# Proline, Phenylalanine and Charge at the Edge of an AMP-Binding Enzyme's C-Terminal Domain

The target is the C-terminal domain-containing protein of a bacterial AMP-binding enzyme. In this enzyme family, the domain is a small mobile lid over the active site.

Target sequence: MFDADGQLIFVDRKKDMIKSGGENVPSVKVEGVILNDSRIANCAVVGLPHPLWSEAVTAFVTPKPGETVTAEEVIAHCRKSLGNYEVPKAVVILEQFPSTATGKIQKNVLRQMYAEYFADHSVHG

The binder is a minibinder of 63 residues, a single short chain.

Starting design: PPEMNLPFPLGMSKRRRVRMILRAVKRDGELREEFLRYIRENGFSEPNMAEVFRRVYEELQKQ

Computed backbone of the complex, before any changes:
Amino acid sequence: MFDADGQLIFVDRKKDMIKSGGENVPSVKVEGVILNDSRIANCAVVGLPHPLWSEAVTAFVTPKPGETVTAEEVIAHCRKSLGNYEVPKAVVILEQFPSTATGKIQKNVLRQMYAEYFADHSVHG
Amino acid sequence: PPEMNLPFPLGMSKRRRVRMILRAVKRDGELREEFLRYIRENGFSEPNMAEVFRRVYEELQKQ
């Protein structure tokens, strides 16, 4: 497989692409890096509206039972393996994911529930 | 009964959960109908979320 930007082709060319600051970020690439942390049970990465970047890479994670994971730890882990534009602008530790009856994560529910995340949590956090 | 599977941040207060759901269901009619269907089928049967869901439902009825 080929990649005009020199990126590794192992990343699936799926529909779930985040356009952050003019850069295309495959959510699967970021999800894969995050799931390398054995404390994490599940992960979903989406683009959320952001006043400066148009979309911000945002990761949602659930820890495995008995594990404790912080947003800062996940971000630091991502910095070791991802380019600056691919590192999540925010990581949210969830109680659970919005899933269909078959267990598929509903990213549309994440986007709608968190649509105002960067407006409400502005840079003054 | 099945959970509604809402993706709250770990440790979010009930007041913030009410606000978050209200904003979402007012923005997205499909989510609103899913929430109302859940309430029709299950009532306020989950002890930990009953207060949150009841408050959201009451606010929607004021519309």

All structures here are computed models, and the direction of each change in binding was likewise predicted by computation, not confirmed by measurement.

In the starting model, the binder's N-terminal loop lay along the target strand Val92 to Leu94 and the loop after it. Binder Pro7 sat among target Leu94, Pro98, Val109, Leu110, Met113 and Tyr114. Phe8 and Leu10 paired backbone to backbone with Glu95 and Ile93. The binder's first helix crossed the target helix 108–116, setting Met20 and Ala24 on Met113, while Arg17 formed a salt bridge with Glu95 and Arg23 bridged Glu116 and Asp120. This design was the first template, the reference for each variant until a better one replaced it.

## R16Y with I21H

Due to R16Y and I21H, both on the first helix, the interaction was predicted to be undermined, and the template stayed. Arg16 had only grazed target His121, and Ile21 had only grazed Met113. The variant's placement was too uncertain for its new contacts to be read. One plausible factor is that histidine is more polar than isoleucine, and so a weaker partner for methionine.

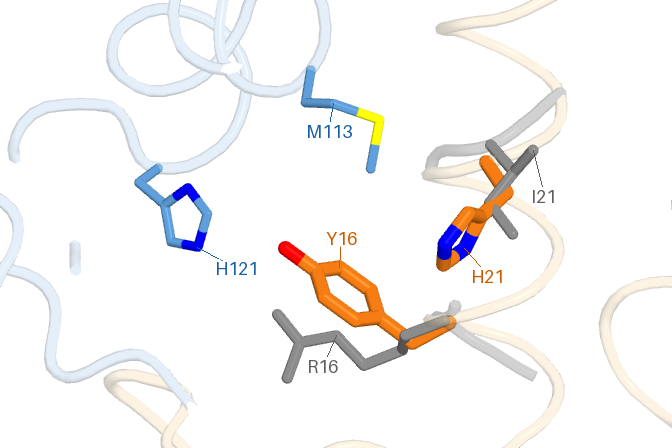
R16Y and I21H near target Met113 and His121, with the old side chains gray, the new ones orange and the target's residues blue, the variant laid onto the earlier design's pose. The close-ups each come from a single predicted structure, whose polar contacts are dashed; the text goes by what most predictions agree on, which may be fewer bonds.

## F8Y

F8Y in the binder's loop: likely a poorer binder than the template, which was kept. Phe8 had paired through its backbone with Glu95 while its ring rested on Met113. Tyrosine keeps the ring and adds a hydroxyl. No trustworthy pose came with it, but a polar group brought to a greasy methionine contact may carry a cost.

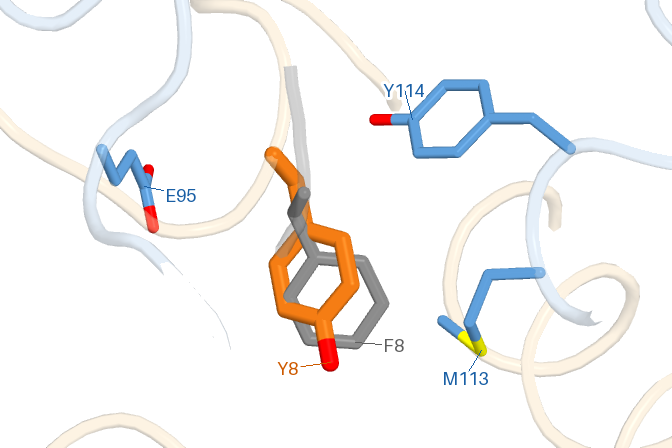
F8Y beside target Glu95, Met113 and Tyr114, the variant laid onto the earlier design's pose.

## L10I

If the binder underwent L10I, its complex with the target was expected to form more readily, so this variant became the template. Leu10, in the loop, had paired with the backbone of Ile93 and touched Ile93 and Glu95. Ile10 kept all of that and added Leu94. Elsewhere, the side chain of binder Arg27 gained a hydrogen bond to the backbone of Gln112. The branched side chain probably suited this hydrophobic strand slightly better.

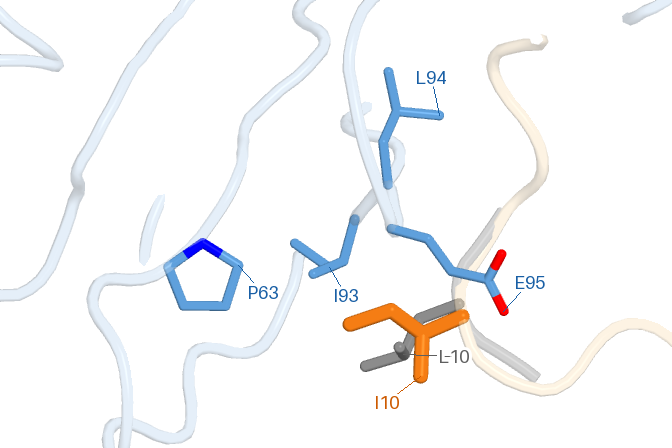
L10I against target Pro63, Ile93, Leu94 and Glu95.

## R17K with M49Y

Due to R17K on the first helix and M49Y in a later loop, the interaction was predicted to be reinforced, and both changes entered the template. Lys17 preserved the salt bridge with Glu95. Met49 had no steady partner, whereas Tyr49 hydrogen-bonded to Gln96. Phe8 lost its contact with Met113. The new polar contact may have helped, but the two changes were never separated.

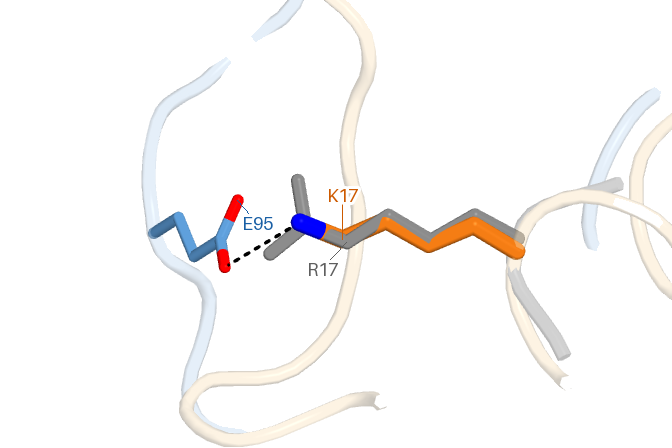
R17K facing target Glu95.

## E3P with P7Y

E3P and P7Y, both in the N-terminal loop: likely a far poorer binder than the template, which was retained. Pro3 gained a contact with Phe97, where Glu3 had none. Tyr7 kept Leu94, Val109, Leu110, Met113 and its backbone hydrogen bond to Tyr114, and reached Ile105 and, through its side chain, the backbone of Gln106. It gave up Pro98. The contact list does not account for so large a drop; perhaps the bulkier side chain fit this crowded site poorly.

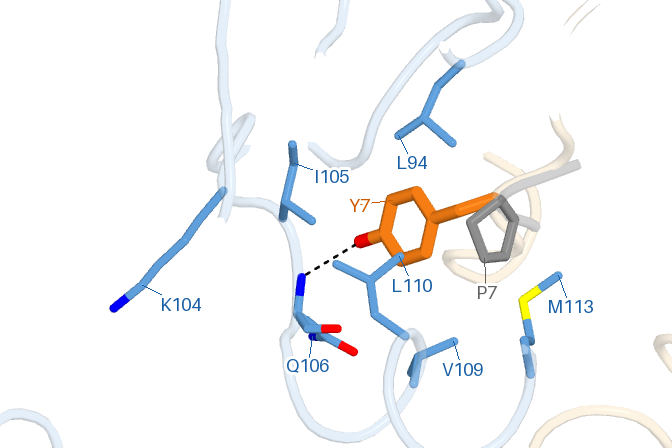
P7Y among target Leu94, Lys104, Ile105, Gln106, Val109, Leu110 and Met113.

## E3P with I10K

If the binder underwent E3P and I10K, its complex was expected to form more readily, and this variant became the template. Pro3 had no steady contact here. Ile10 had touched Pro63, Ile93, Leu94 and Glu95 and paired with the backbone of Ile93; Lys10 kept only Glu95. Phe8 regained Met113, Pro9 moved from Val92 and Tyr114 to Leu94, and Arg23 packed against Glu116. A positive charge near acidic Glu95 is a reasonable explanation, though E3P may have contributed.

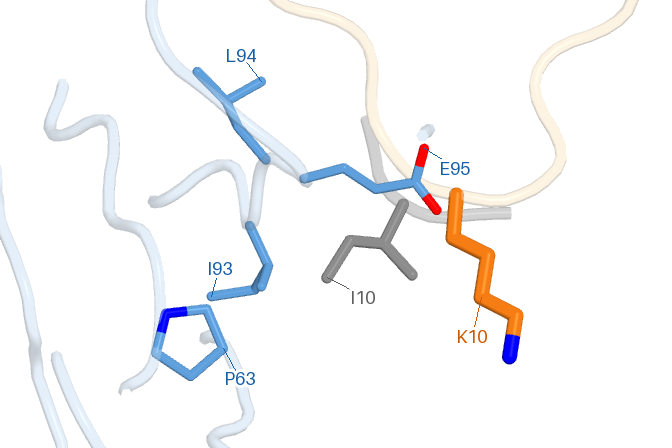
I10K near target Pro63, Ile93, Leu94 and Glu95.

## M4F

Due to M4F in the N-terminal loop, the interaction was predicted to be severely undermined, and the template stood. Met4 had only brushed Gln96, and Phe4 found no steady partner. The contacts do not explain the size of the loss.

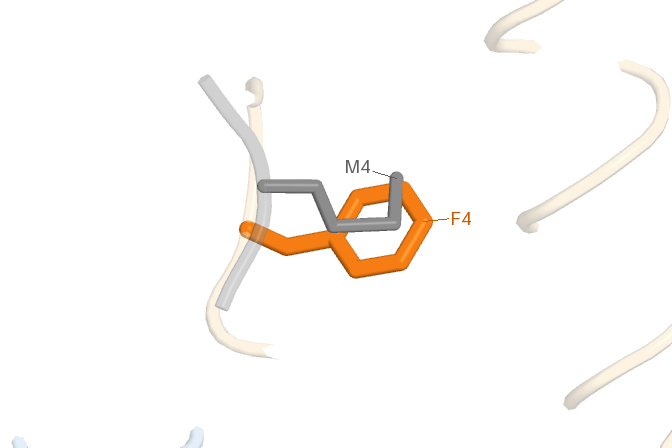
M4F, with no target residue close enough to be drawn.

## L6F

L6F in the loop: likely a far poorer binder than the template, which remained in place. Leu6 had made only a marginal contact with Gln96. Phe6 turned up against Met113, while neighboring Pro9 lost Leu94. The larger ring may have disturbed the loop around it, at a cost its own new contact did not repay.

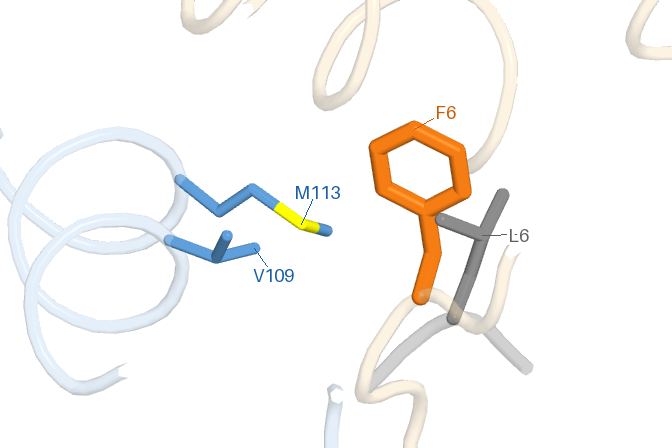
L6F near target Val109 and Met113.

## N5G with P7Y

If the binder underwent N5G and P7Y, its complex was expected to form far less readily, and the template was unchanged. Asn5 had packed on Gln96, and Pro7 had filled its site among Leu94, Pro98, Val109, Leu110 and Met113. The model could not place the variant reliably. Glycine removes a side chain and loosens the loop, which may have hurt, but the pair cannot be divided.

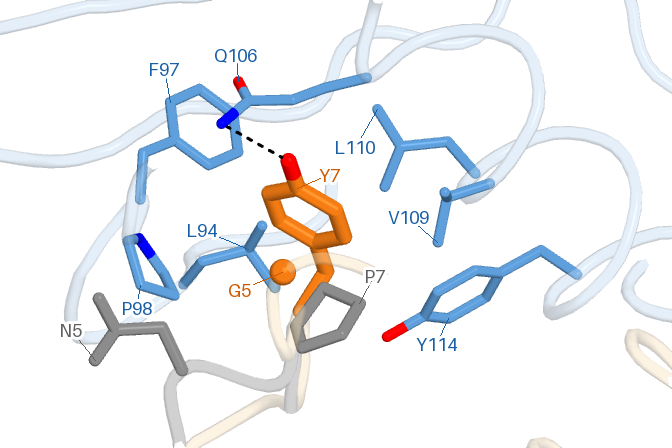
N5G and P7Y near target Leu94, Phe97, Pro98, Gln106, Val109, Leu110 and Tyr114.

## L6F with P9A

Due to L6F and P9A, the interaction was predicted to be severely undermined, and the template was kept. Phe6 packed on Met113 and hydrogen-bonded through its backbone to Gln96. Ala9 gave up Leu94 for a backbone hydrogen bond to Tyr114. Lys10 resumed pairing with Ile93, and Lys17 bridged Glu95, but Leu31 on the second helix lost Val109 and Gln112. L6F alone had scored as a large loss, so P9A cannot be judged from this pair.

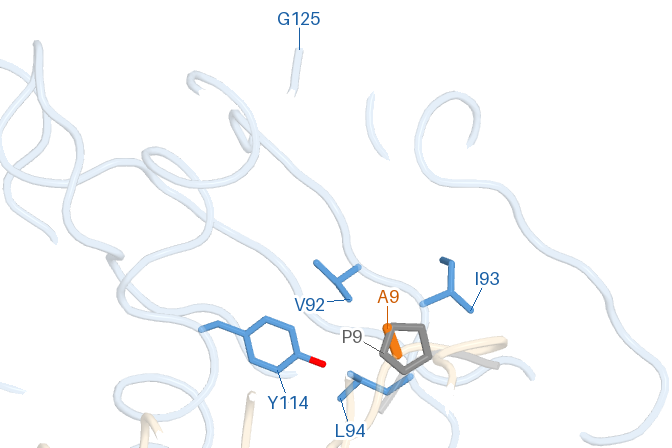
P9A near target Val92, Ile93, Leu94, Tyr114 and Gly125.

## M4F with P7Y

M4F and P7Y in the binder: likely a far poorer binder than the template, which held. No dependable pose emerged, so the fate of the proline's contacts is unknown. M4F alone had already been predicted to cost a great deal, and the share owed to Tyr7 stays open.

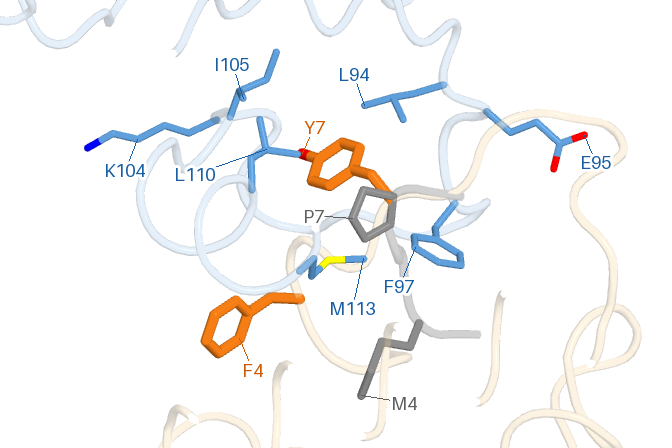
M4F and P7Y near target Leu94, Glu95, Phe97, Lys104, Ile105, Leu110 and Met113.

## M4F with N5G

If the binder underwent M4F and N5G, its complex was expected to form far less readily, and the template stayed. Phe4 now reached Met113, and Gly5 replaced the asparagine's packing on Gln96 with a backbone hydrogen bond to the same residue. Pro7 lost Val109. With M4F costly by itself, the effect of N5G remains unresolved.

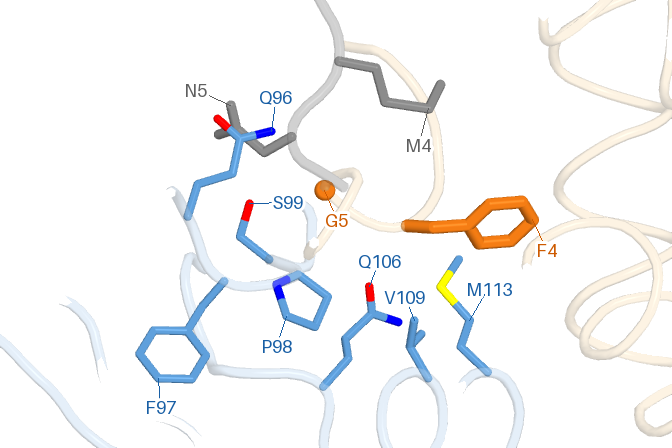
M4F and N5G near target Gln96, Phe97, Pro98, Ser99, Gln106, Val109 and Met113.

## L6F with P7Y

Due to L6F and P7Y, the interaction was predicted to be undermined, by less than with L6F alone, and the template was retained. The binder shifted on the target. Phe6 packed on Val109 and Met113; Tyr7 lost Pro98 and Met113 but gained Ile105 and a side-chain hydrogen bond to the backbone of Gln106. Lys17 bridged Glu95, while Asn5 lost Gln96 and Arg23 lost its packing on Glu116. Two larger rings may have needed the shift to fit together.

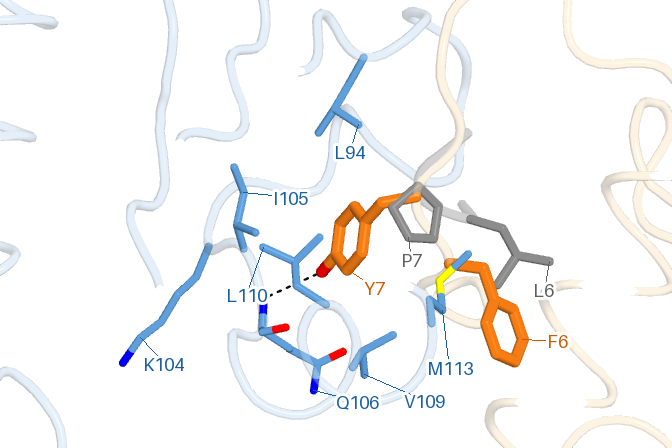
L6F and P7Y among target Leu94, Lys104, Ile105, Gln106, Val109, Leu110 and Met113.

## P9L with K10R

P9L and K10R in the loop: likely a far poorer binder than the template, which went unaltered. Pro9 had rested on Leu94 and Lys10 on Glu95. The variant's pose was unreliable. Arginine keeps the positive charge, so loss of the rigid proline is a possible cause, but neither change was tested alone.

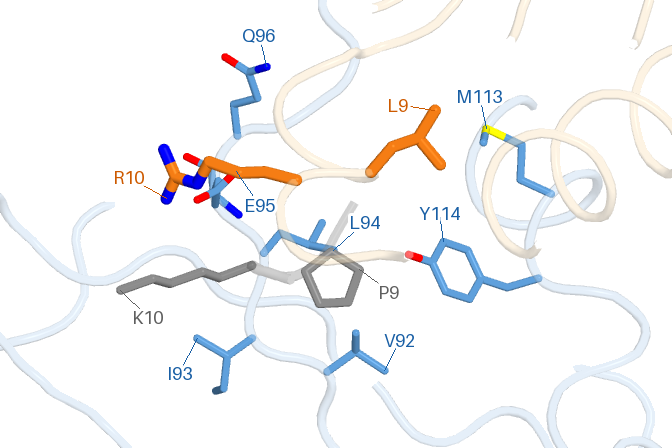
P9L and K10R near target Val92 to Gln96, Met113 and Tyr114, the variant laid onto the earlier design's pose.

## M20L with L31A

If the binder underwent M20L on its first helix and L31A on its second, its complex was expected to form far less readily, and the template was preserved. Met20 had covered Met113 and Tyr114; Leu31 had packed on Val109 and Gln112. The new arrangement could not be modelled with confidence. Alanine is much smaller than leucine and may have left a gap, though M20L could share the blame.

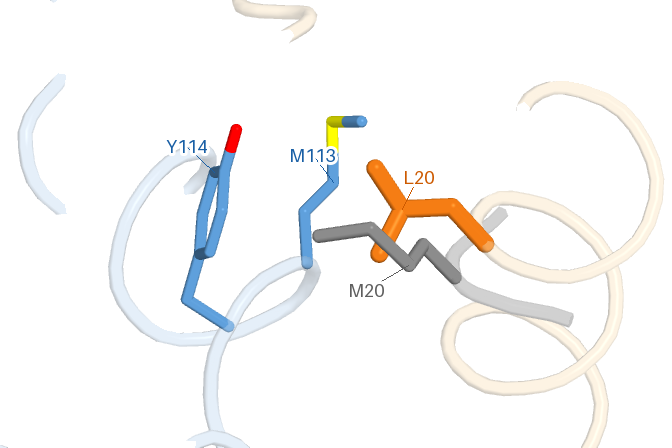
M20L against target Met113 and Tyr114.

## P7Q with F8W

Due to P7Q and F8W, the interaction was predicted to be severely undermined, and the template persisted. The changes replaced the proline at the center of the loop's contacts and the phenylalanine resting on Met113. No firm pose was obtained. A polar glutamine in a largely hydrophobic site is a likely handicap, but the bulkier tryptophan came with it.

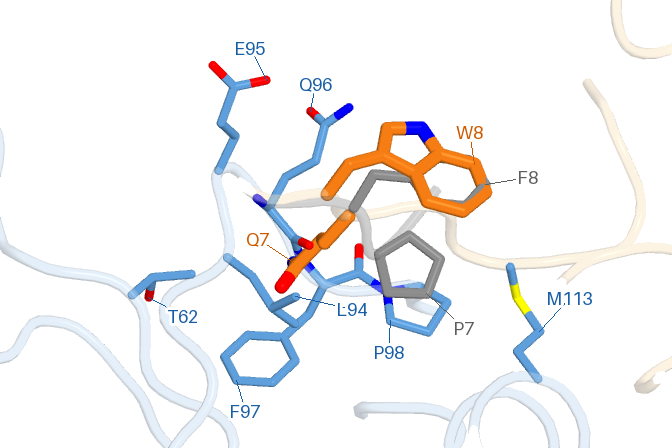
P7Q and F8W near target Thr62, Leu94 to Pro98 and Met113, the variant laid onto the earlier design's pose.

## N5D with L6N

N5D and L6N in the loop: likely a far poorer binder than the template, which stayed as it was. Asn5 had packed on Gln96, which Leu6 barely met. The resulting pose was not dependable. Aspartate brings a negative charge close to acidic Glu95, a plausible penalty, but L6N was not separated from it.

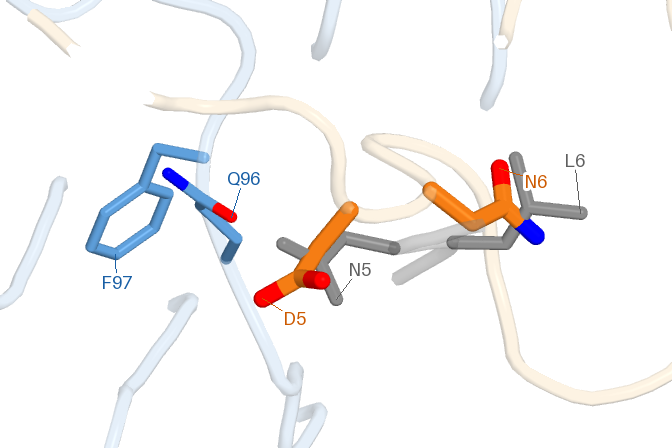
N5D and L6N near target Gln96 and Phe97.

## The final design

The best design overall was the one that arose from E3P with I10K. It differs from the start by E3P, L10K, R17K and M49Y, and was predicted to bind far better.

Final design: PPPMNLPFPKGMSKRRKVRMILRAVKRDGELREEFLRYIRENGFSEPNYAEVFRRVYEELQKQ

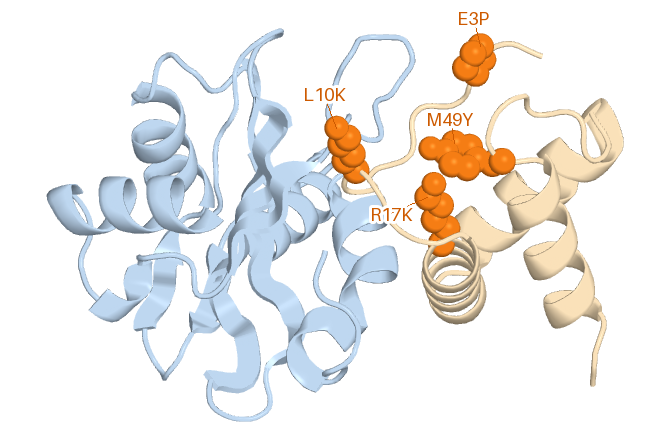
The whole final complex, with the target pale blue, the binder pale orange and the side chains that differ from the start shown as orange spheres.

## What this target wants from a binder

The predictions favored a compact, hydrophobic N-terminal loop. At position 7, proline sat against Leu94, Pro98, Val109, Leu110 and Met113; every variant with tyrosine or glutamine there fared worse, though always with a second change. At position 8, phenylalanine was favored over tyrosine, and probably over tryptophan. Proline at position 9 looked worth keeping, on less certain evidence.

Position 10 was more adaptable. Isoleucine improved on leucine, and lysine, beside Glu95, arrived in a better variant still, along with E3P. Arginine there failed only in company with P9L. Lys17 and Tyr49 came in together, and neither holds a listed contact in the final model, so their value is less clear.

On the helices, the predictions favored Met20 and Leu31 as hydrophobic cover for the target helix, and Arg19 and Arg23 as positive partners for Asp120 and Glu116, although the two arginines were never varied.

The clearest warnings concern positions that touch little. Phenylalanine at position 4 or 6 was predicted to be costly even alone, so a weak contact does not mark a free site. Glycine or aspartate at position 5 also appeared only in poorer variants, always paired. What the predictions favor, then, is to keep the loop's prolines and Phe8, set positive charge near Glu95, Glu116 and Asp120, and avoid added bulk in the loop.